Biochemist: The target is a bacterial RNA-binding S4 domain-containing protein: MDEFTITGDYIELDKLLKAARLCGTGGEARIVISEGLVTVNGETELRLRRKVLPGMAVCYDGQTLTVR

The starting nanobody, numbered sequentially along its chain, is: QVQLVESGGGLVQAGGSLRLSCAASGRTSSINSMGWFRQAQGKEREFVATINFILGKTYYTNSVKGRFTISRDDATNTVYLQMNSLKPEDTAIYYCAALQLRPSPDDDYYRREYYWGQGTQVTVSS

Structural biologist: All the structures and binding outcomes here are computed predictions, with no measurements behind them.

Biochemist: What's the likely effect of Gly56Asn/Tyr109Val in the binder?

Structural biologist: Likely a gain in binding. In CDR3, Tyr109 only grazes the target's Leu46, whereas valine rests against its Arg47. Position 56 in CDR2 makes no lasting contact before or after. The new packing may help, but the substitutions come together, so neither can take the credit. This mutant becomes the parent sequence.

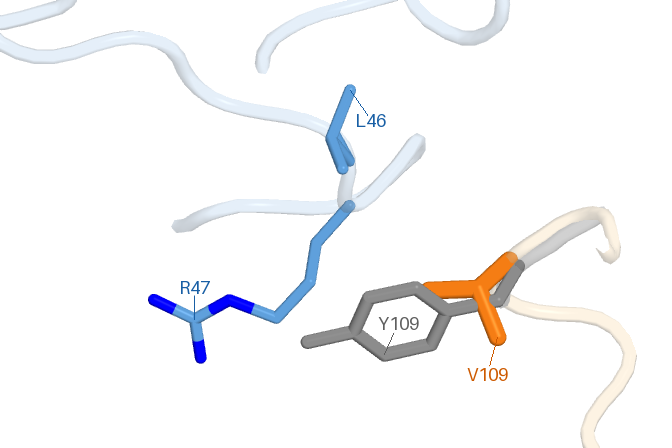
Tyr109Val near target Leu46 and Arg47, with the old side chain gray, the new one orange and target residues blue. These views use one predicted model apiece and draw its polar contacts as dashes; the description keeps to bonds found in a majority of the models.

Biochemist: If the Asn52Leu/Val109Gly mutant were made, would it lose grip on the target?

Structural biologist: Yes, its predicted grip would loosen greatly. In the parent sequence, Asn52 in CDR2 hydrogen-bonds to target Glu35, and Val109 leans on target Arg47. The mutant has no reliable bound structure, so I can't say what replaces those contacts or which substitution does the harm.

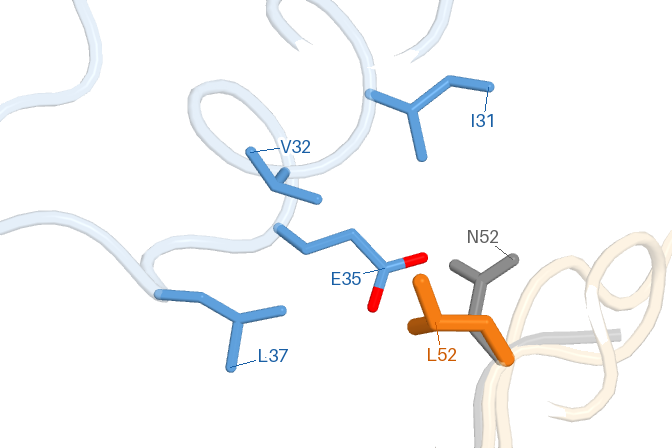
Asn52Leu overlaid on the parent pose, with target Ile31, Val32, Glu35 and Leu37.

Biochemist: Would you rate Tyr59Asn as positive, negative or null for affinity?

Structural biologist: Strongly negative, most likely. Tyr59 in CDR2 lies against the target's Leu37, Tyr60 and Asp61 and hydrogen-bonds to that Tyr60. The much shorter asparagine holds no steady contact. Binder Ser33 and Arg112 also lose hydrogen bonds to target Glu35, and binder Asp108 loses a salt bridge to target Arg49, suggesting that the ring steadies the wider interface.

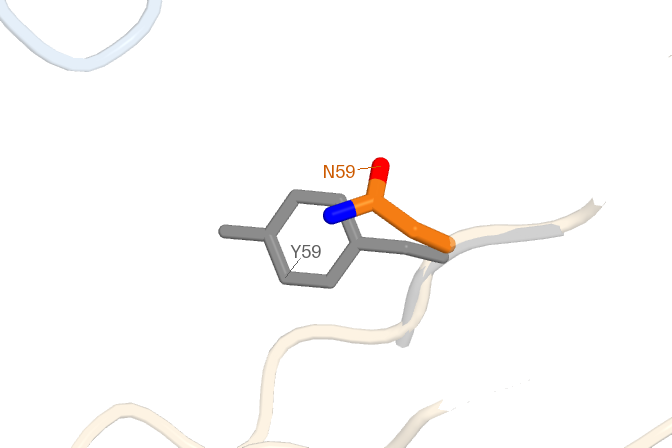
Tyr59Asn, with the parent binder overlaid on the mutant's pose.

Biochemist: Summarise the binding consequence of Asp107Pro.

Structural biologist: Essentially unaltered binding is predicted. Asp107 in CDR3 forms a salt bridge with target Arg49, while proline just brushes that residue and the neighbouring Leu48. Either the bridge adds little, or proline's rigidity makes up for it. The parent sequence keeps aspartate.

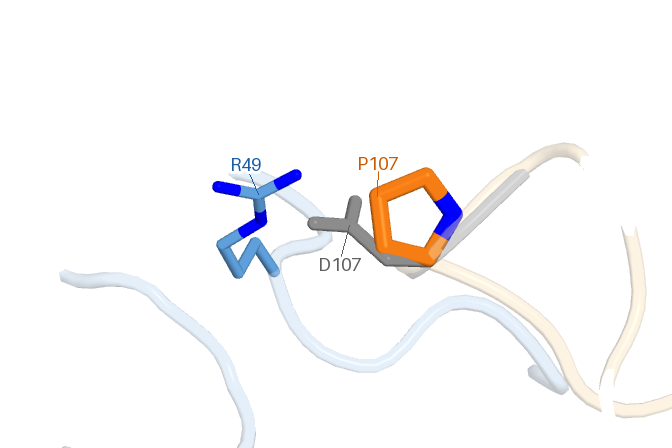
Asp107Pro beside target Arg49.

Biochemist: Choose one label for Gln100Lys/Arg111Asp: beneficial, detrimental or neutral.

Structural biologist: Beneficial, by prediction. Neither CDR3 position touches the target consistently, before or after, so direct contacts don't explain it. Rearranging the charges might influence the loop's shape. Both substitutions join the parent sequence.

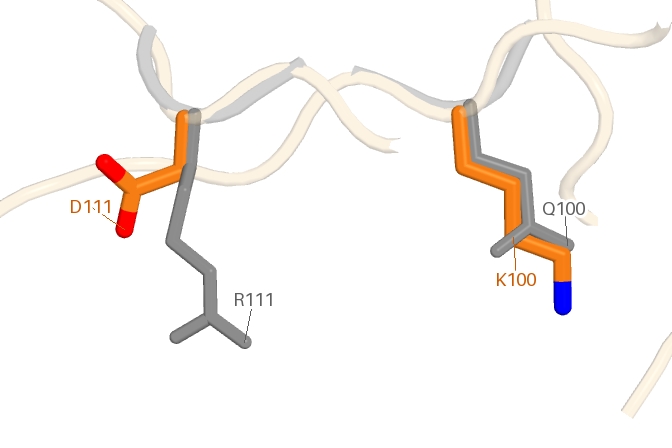
Gln100Lys/Arg111Asp in the binder, with no target residue near enough to draw.

Biochemist: Does the nanobody bind better with Tyr59Glu?

Structural biologist: No, it is predicted to bind far worse. Glutamate still touches target Leu37 and hydrogen-bonds to target Tyr60, but it loses the rest of the ring's packing and brings a negative charge close to target Asp61. Repulsion probably adds to the cost, and a hydrogen bond alone seems insufficient here.

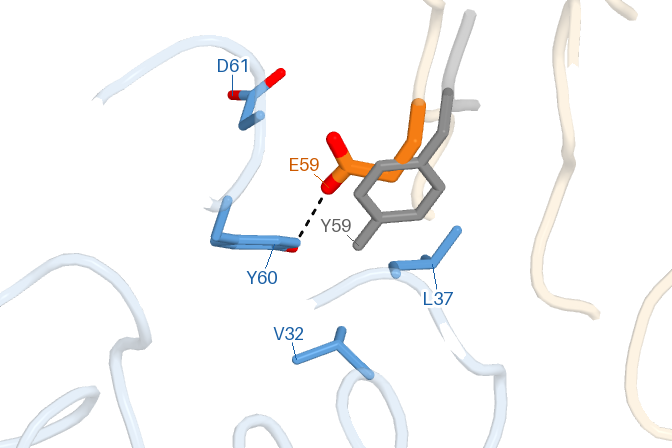
Tyr59Glu with target Val32, Leu37, Tyr60 and Asp61.

Biochemist: What effect would you expect from Asp108Ser?

Structural biologist: Likely a large loss in binding. Asp108 in CDR3 fits against a target loop, touching Arg47 and Arg49, forming a salt bridge with Arg47 and hydrogen-bonding to the backbone of Leu48 and Arg49. Serine retains only the backbone-to-backbone bond with target Leu48. Binder Asp106 also loses its bridge to target Arg47, and binder Arg112 its bond to target Glu35. A carboxylate seems well suited here, since it can satisfy both backbone amides and a positive side chain.

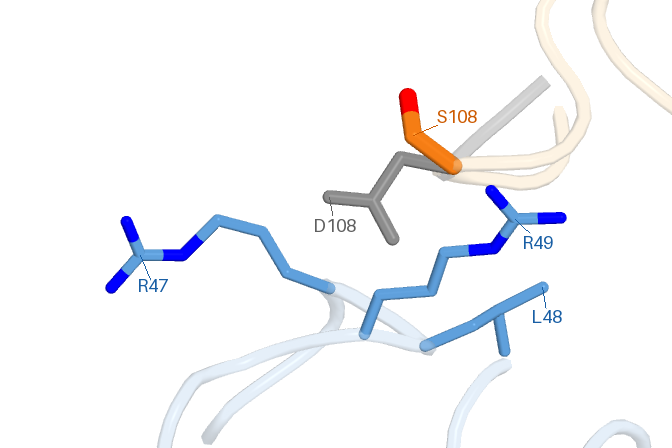
Asp108Ser with target Arg47, Leu48 and Arg49.

Biochemist: Would the Leu55Phe/Arg112His mutant lose grip?

Structural biologist: Yes, its grip is expected to loosen sharply. Leu55 in CDR2 covers Glu28 and Ile31 on the target's helix. Arg112 in CDR3 hydrogen-bonds to the target backbone at Ser34 and Glu35 and lies against target Leu46. Phenylalanine adds bulk and histidine lacks arginine's reach, but without a dependable pose for the mutant, either could be responsible.

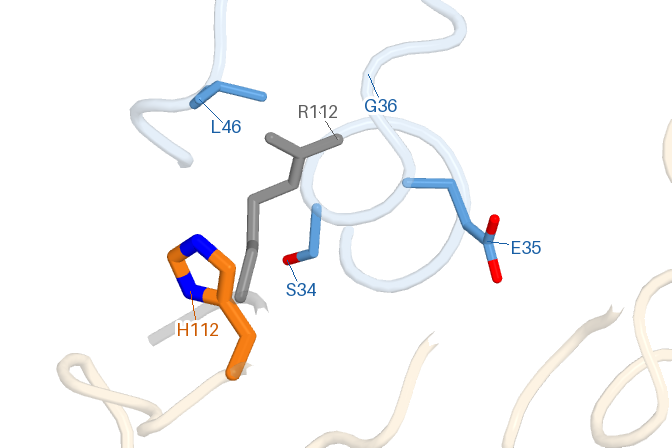
Arg112His overlaid on the parent pose, with target Ser34, Glu35, Gly36 and Leu46.

Biochemist: Rate Val109Asn/Tyr110Phe for affinity: positive, negative or null?

Structural biologist: Very negative, most likely. Asn109 gives up valine's packing against target Arg47 and only skims target Leu46 and Leu48. Phe110 keeps tyrosine's contact with target Ser34 and also meets Leu48. Nearby, binder Asp106 and Asp108 lose their salt bridges to target Arg47, and Asp108 its packing against target Arg49. Together, the substitutions may unsettle this stretch of CDR3.

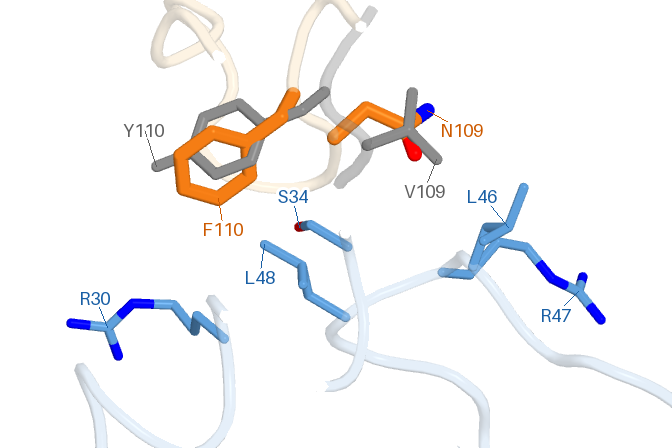
Val109Asn/Tyr110Phe with target Arg30, Ser34, Leu46, Arg47 and Leu48.

Biochemist: How would you sum up Tyr59Lys/Asp108Glu?

Structural biologist: Greatly reduced binding is predicted, with no convincing pose. Lysine removes the ring that sits against target Leu37, Tyr60 and Asp61. Glutamate preserves Asp108's charge but is longer, which could misalign its hydrogen bonds to the target backbone at Leu48 and Arg49. Their separate costs are unknown.

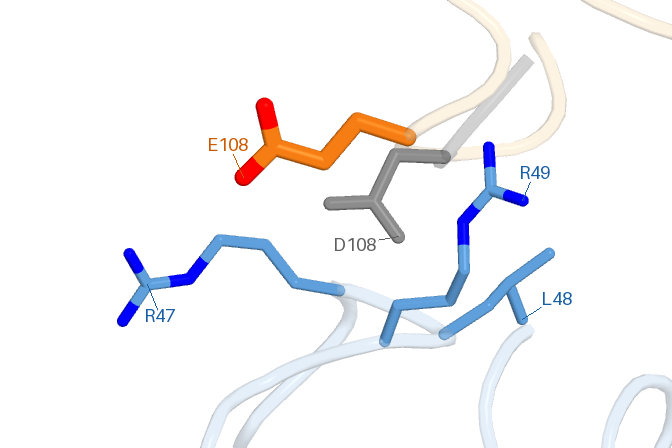
Asp108Glu with target Arg47, Leu48 and Arg49.

Biochemist: Is Leu55His/Arg112Glu beneficial, detrimental or neutral?

Structural biologist: Severely detrimental, as modelled. Histidine puts a polar ring where leucine meets target Glu28 and Ile31, and glutamate cannot donate arginine's hydrogen bonds to the target backbone at Ser34 and Glu35. Either is a plausible cause, though the mutant can't be placed on the target with confidence.

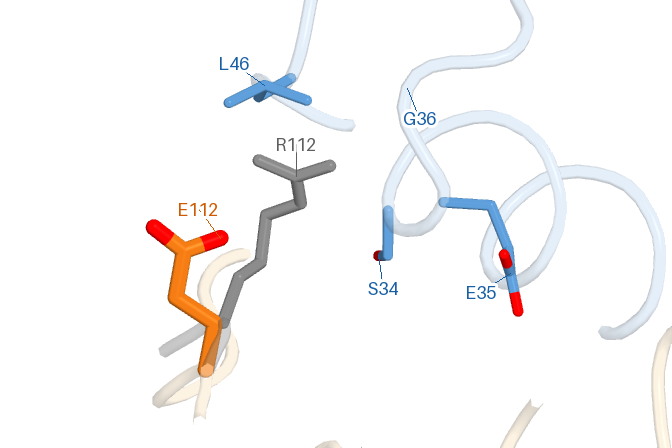
Arg112Glu overlaid on the parent pose, with target Ser34, Glu35, Gly36 and Leu46.

Biochemist: Is binding better with Ile54Leu/Leu99Ile?

Structural biologist: No, predicted binding is much worse. Position 54 in CDR2 touches target Ile31 either way, but position 99 in CDR3 loses its contact with target Glu35. Binder Leu101 now meets that glutamate, while binder Arg112 trades its hydrogen bonds to the backbone of target Ser34 and Glu35 for simple packing. Merely moving side-chain branch points appears able to disturb neighbouring polar contacts.

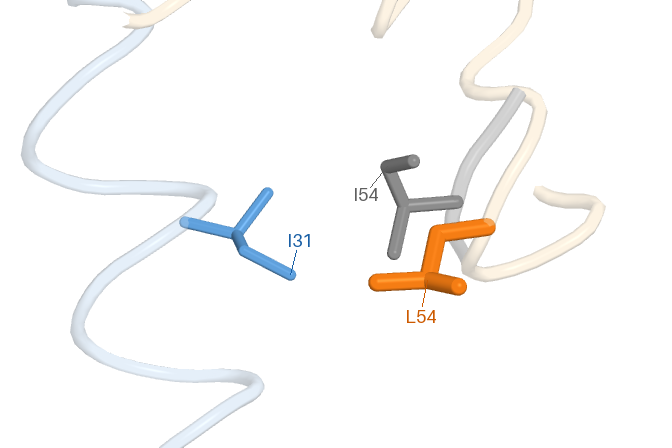
Ile54Leu beside target Ile31.

Biochemist: What's the likely effect of Ser33Gln/Asp107Asn?

Structural biologist: Likely a steep loss in binding. Ser33 in CDR1 hydrogen-bonds to target Glu35, and glutamine may be too long for that spot. Asparagine removes the charge that pairs Asp107 with target Arg49. Since proline is tolerated at 107, I suspect position 33, but no trustworthy pose or single mutant confirms it.

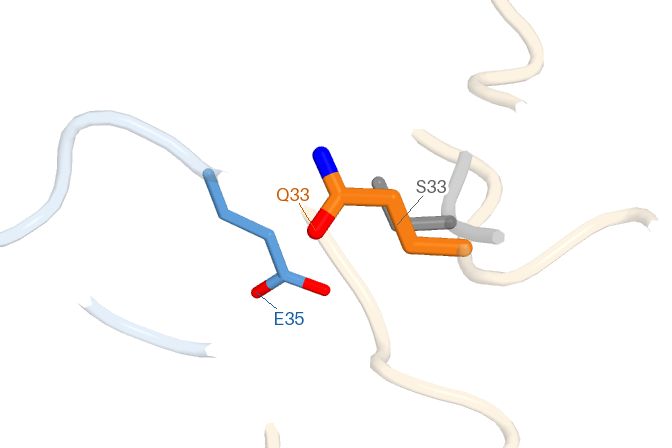
Ser33Gln beside target Glu35.

Biochemist: If Tyr59Phe/Leu99Tyr were made, would its hold on the target loosen?

Structural biologist: Yes, drastically, according to the prediction. Phenylalanine keeps the ring at 59 but lacks the hydroxyl that can bond to target Tyr60. Tyrosine at 99 adds bulk where leucine meets target Glu35. No clear bound arrangement emerges, so a lost bond and crowding both remain possibilities.

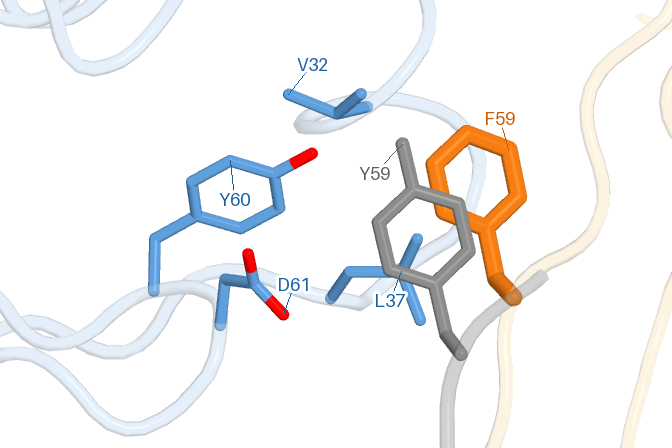
Tyr59Phe with target Val32, Leu37, Tyr60 and Asp61.

Biochemist: Is Tyr59Trp/Asp107Tyr positive, negative or null for affinity?

Structural biologist: Negative, most likely. Tryptophan keeps the packing with target Leu37 and Tyr60 and the hydrogen bond to the latter, and touches target Val32 instead of Asp61. Tyr107 loses the salt bridge to target Arg49, and binder Asp106 and Asp108 lose theirs to target Arg47. Retaining an aromatic hydrogen-bond donor may explain why this loss is milder than in the earlier mutants at 59.

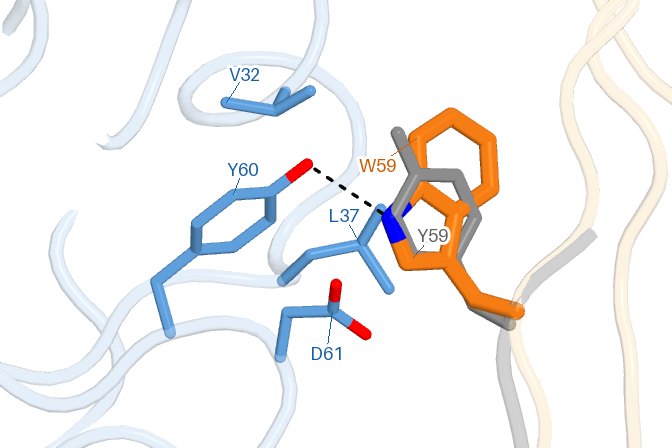
Tyr59Trp with target Val32, Leu37, Tyr60 and Asp61.

Biochemist: Summarise what Tyr59Val/Asp107Asn does to binding.

Structural biologist: Much reduced binding is expected. Of tyrosine's target partners, valine reaches only Leu37. Asn107 cannot form the salt bridge with target Arg49, and binder Asp106 loses its bridge to target Arg47. Binder Thr50 and Lys57 pick up contacts with target Leu37 and Tyr60, respectively, but apparently don't compensate.

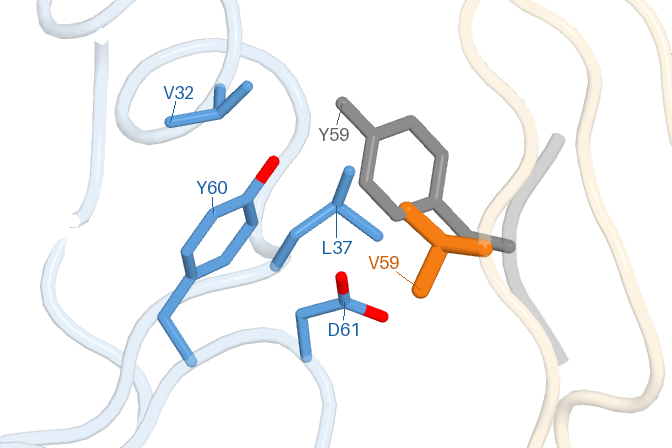
Tyr59Val with target Val32, Leu37, Tyr60 and Asp61.

Biochemist: Which label fits Asn32Ala/Asp107Phe: beneficial, detrimental or neutral?

Structural biologist: Highly detrimental, by prediction. Asn32 in CDR1 hydrogen-bonds to target Glu35, which alanine scarcely reaches. Phe107 exchanges the salt bridge with target Arg49 for glancing contact, and the bridges from binder Asp106 and Asp108 to target Arg47 disappear too. Weakening polar contacts at the target's helix and loop together may account for the drop.

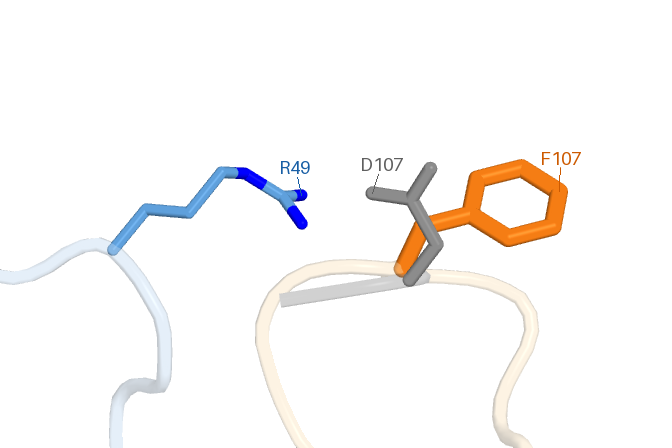
Asp107Phe beside target Arg49.

Biochemist: Does the nanobody bind better with Asn52Ile?

Structural biologist: Yes, it is predicted to bind better. Asparagine's hydrogen bond to target Glu35 gives way to isoleucine packing against target Ile31 and Glu35, and binder Leu101 also gains contact with that glutamate. Nonpolar cover probably suits this face of the helix, while binder Ser33 still provides a hydrogen bond. The earlier Asn52Leu/Val109Gly loss may therefore reflect leucine's different shape or the glycine. Ile52 is kept.

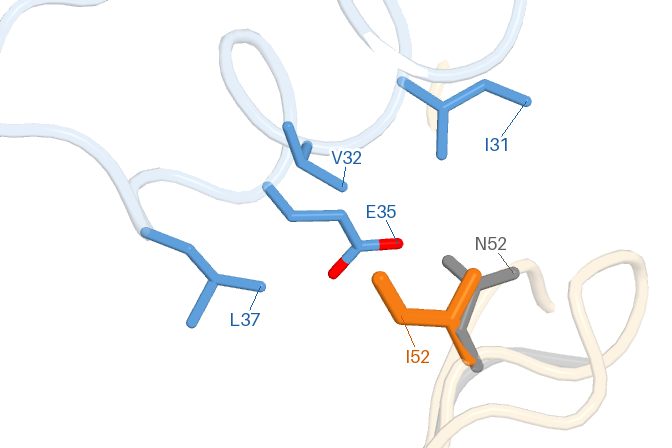
Asn52Ile with target Ile31, Val32, Glu35 and Leu37.

Biochemist: Which design is best overall?

Structural biologist: The one carrying Asn52Ile/Gly56Asn/Gln100Lys/Tyr109Val/Arg111Asp. It is predicted to bind far better than the start, and its interface is modelled with confidence. Its sequence is: QVQLVESGGGLVQAGGSLRLSCAASGRTSSINSMGWFRQAQGKEREFVATIIFILNKTYYTNSVKGRFTISRDDATNTVYLQMNSLKPEDTAIYYCAALKLRPSPDDDVYDREYYWGQGTQVTVSS

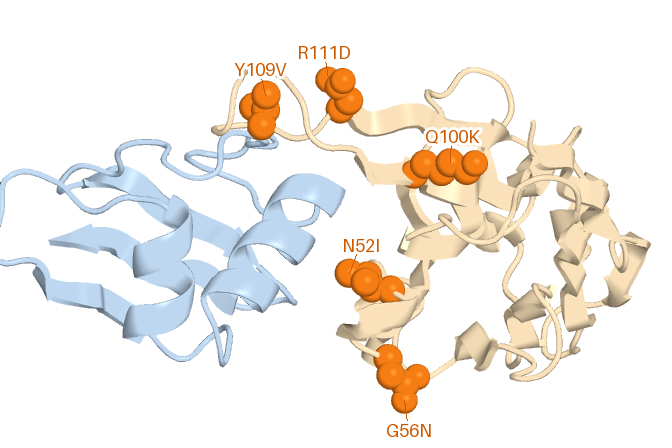
The whole final complex, with the target pale blue, the binder pale orange and side chains that differ from the start as orange spheres.

Biochemist: What does this target want from a binder?

Structural biologist: The predictions favor an aromatic side chain that can hydrogen-bond at binder position 59, set against target Leu37, Tyr60 and Asp61. Tyrosine fares best of those tried. They also favor aspartate at 108, against the target loop from Arg47 to Arg49, with valine packing beside it at 109. Position 107 accepts aspartate or proline; its other replacements appear only in double mutants, all with weaker predicted binding.

Along the target's helix, the favored design lays aliphatic side chains, Ile52, Leu55, Leu99 and Leu101, over target Glu28, Ile31, Ser34 and Glu35. Polar binder residues complete the fit: a small hydrogen-bond donor, Ser33, for target Glu35, a positive Lys57 for target Glu28, and the long Arg112 for the helix backbone. The pair Lys100 and Asp111 is favored without steady target contact.

The predictions argue against small or charged residues at 59 and against removing the carboxylate at 108. Less certainly, because the evidence comes from paired substitutions, they discourage replacing Arg112 or Leu55, putting glycine or asparagine at 109, and altering Asn32, Ser33 or Leu99 around the target's Glu35.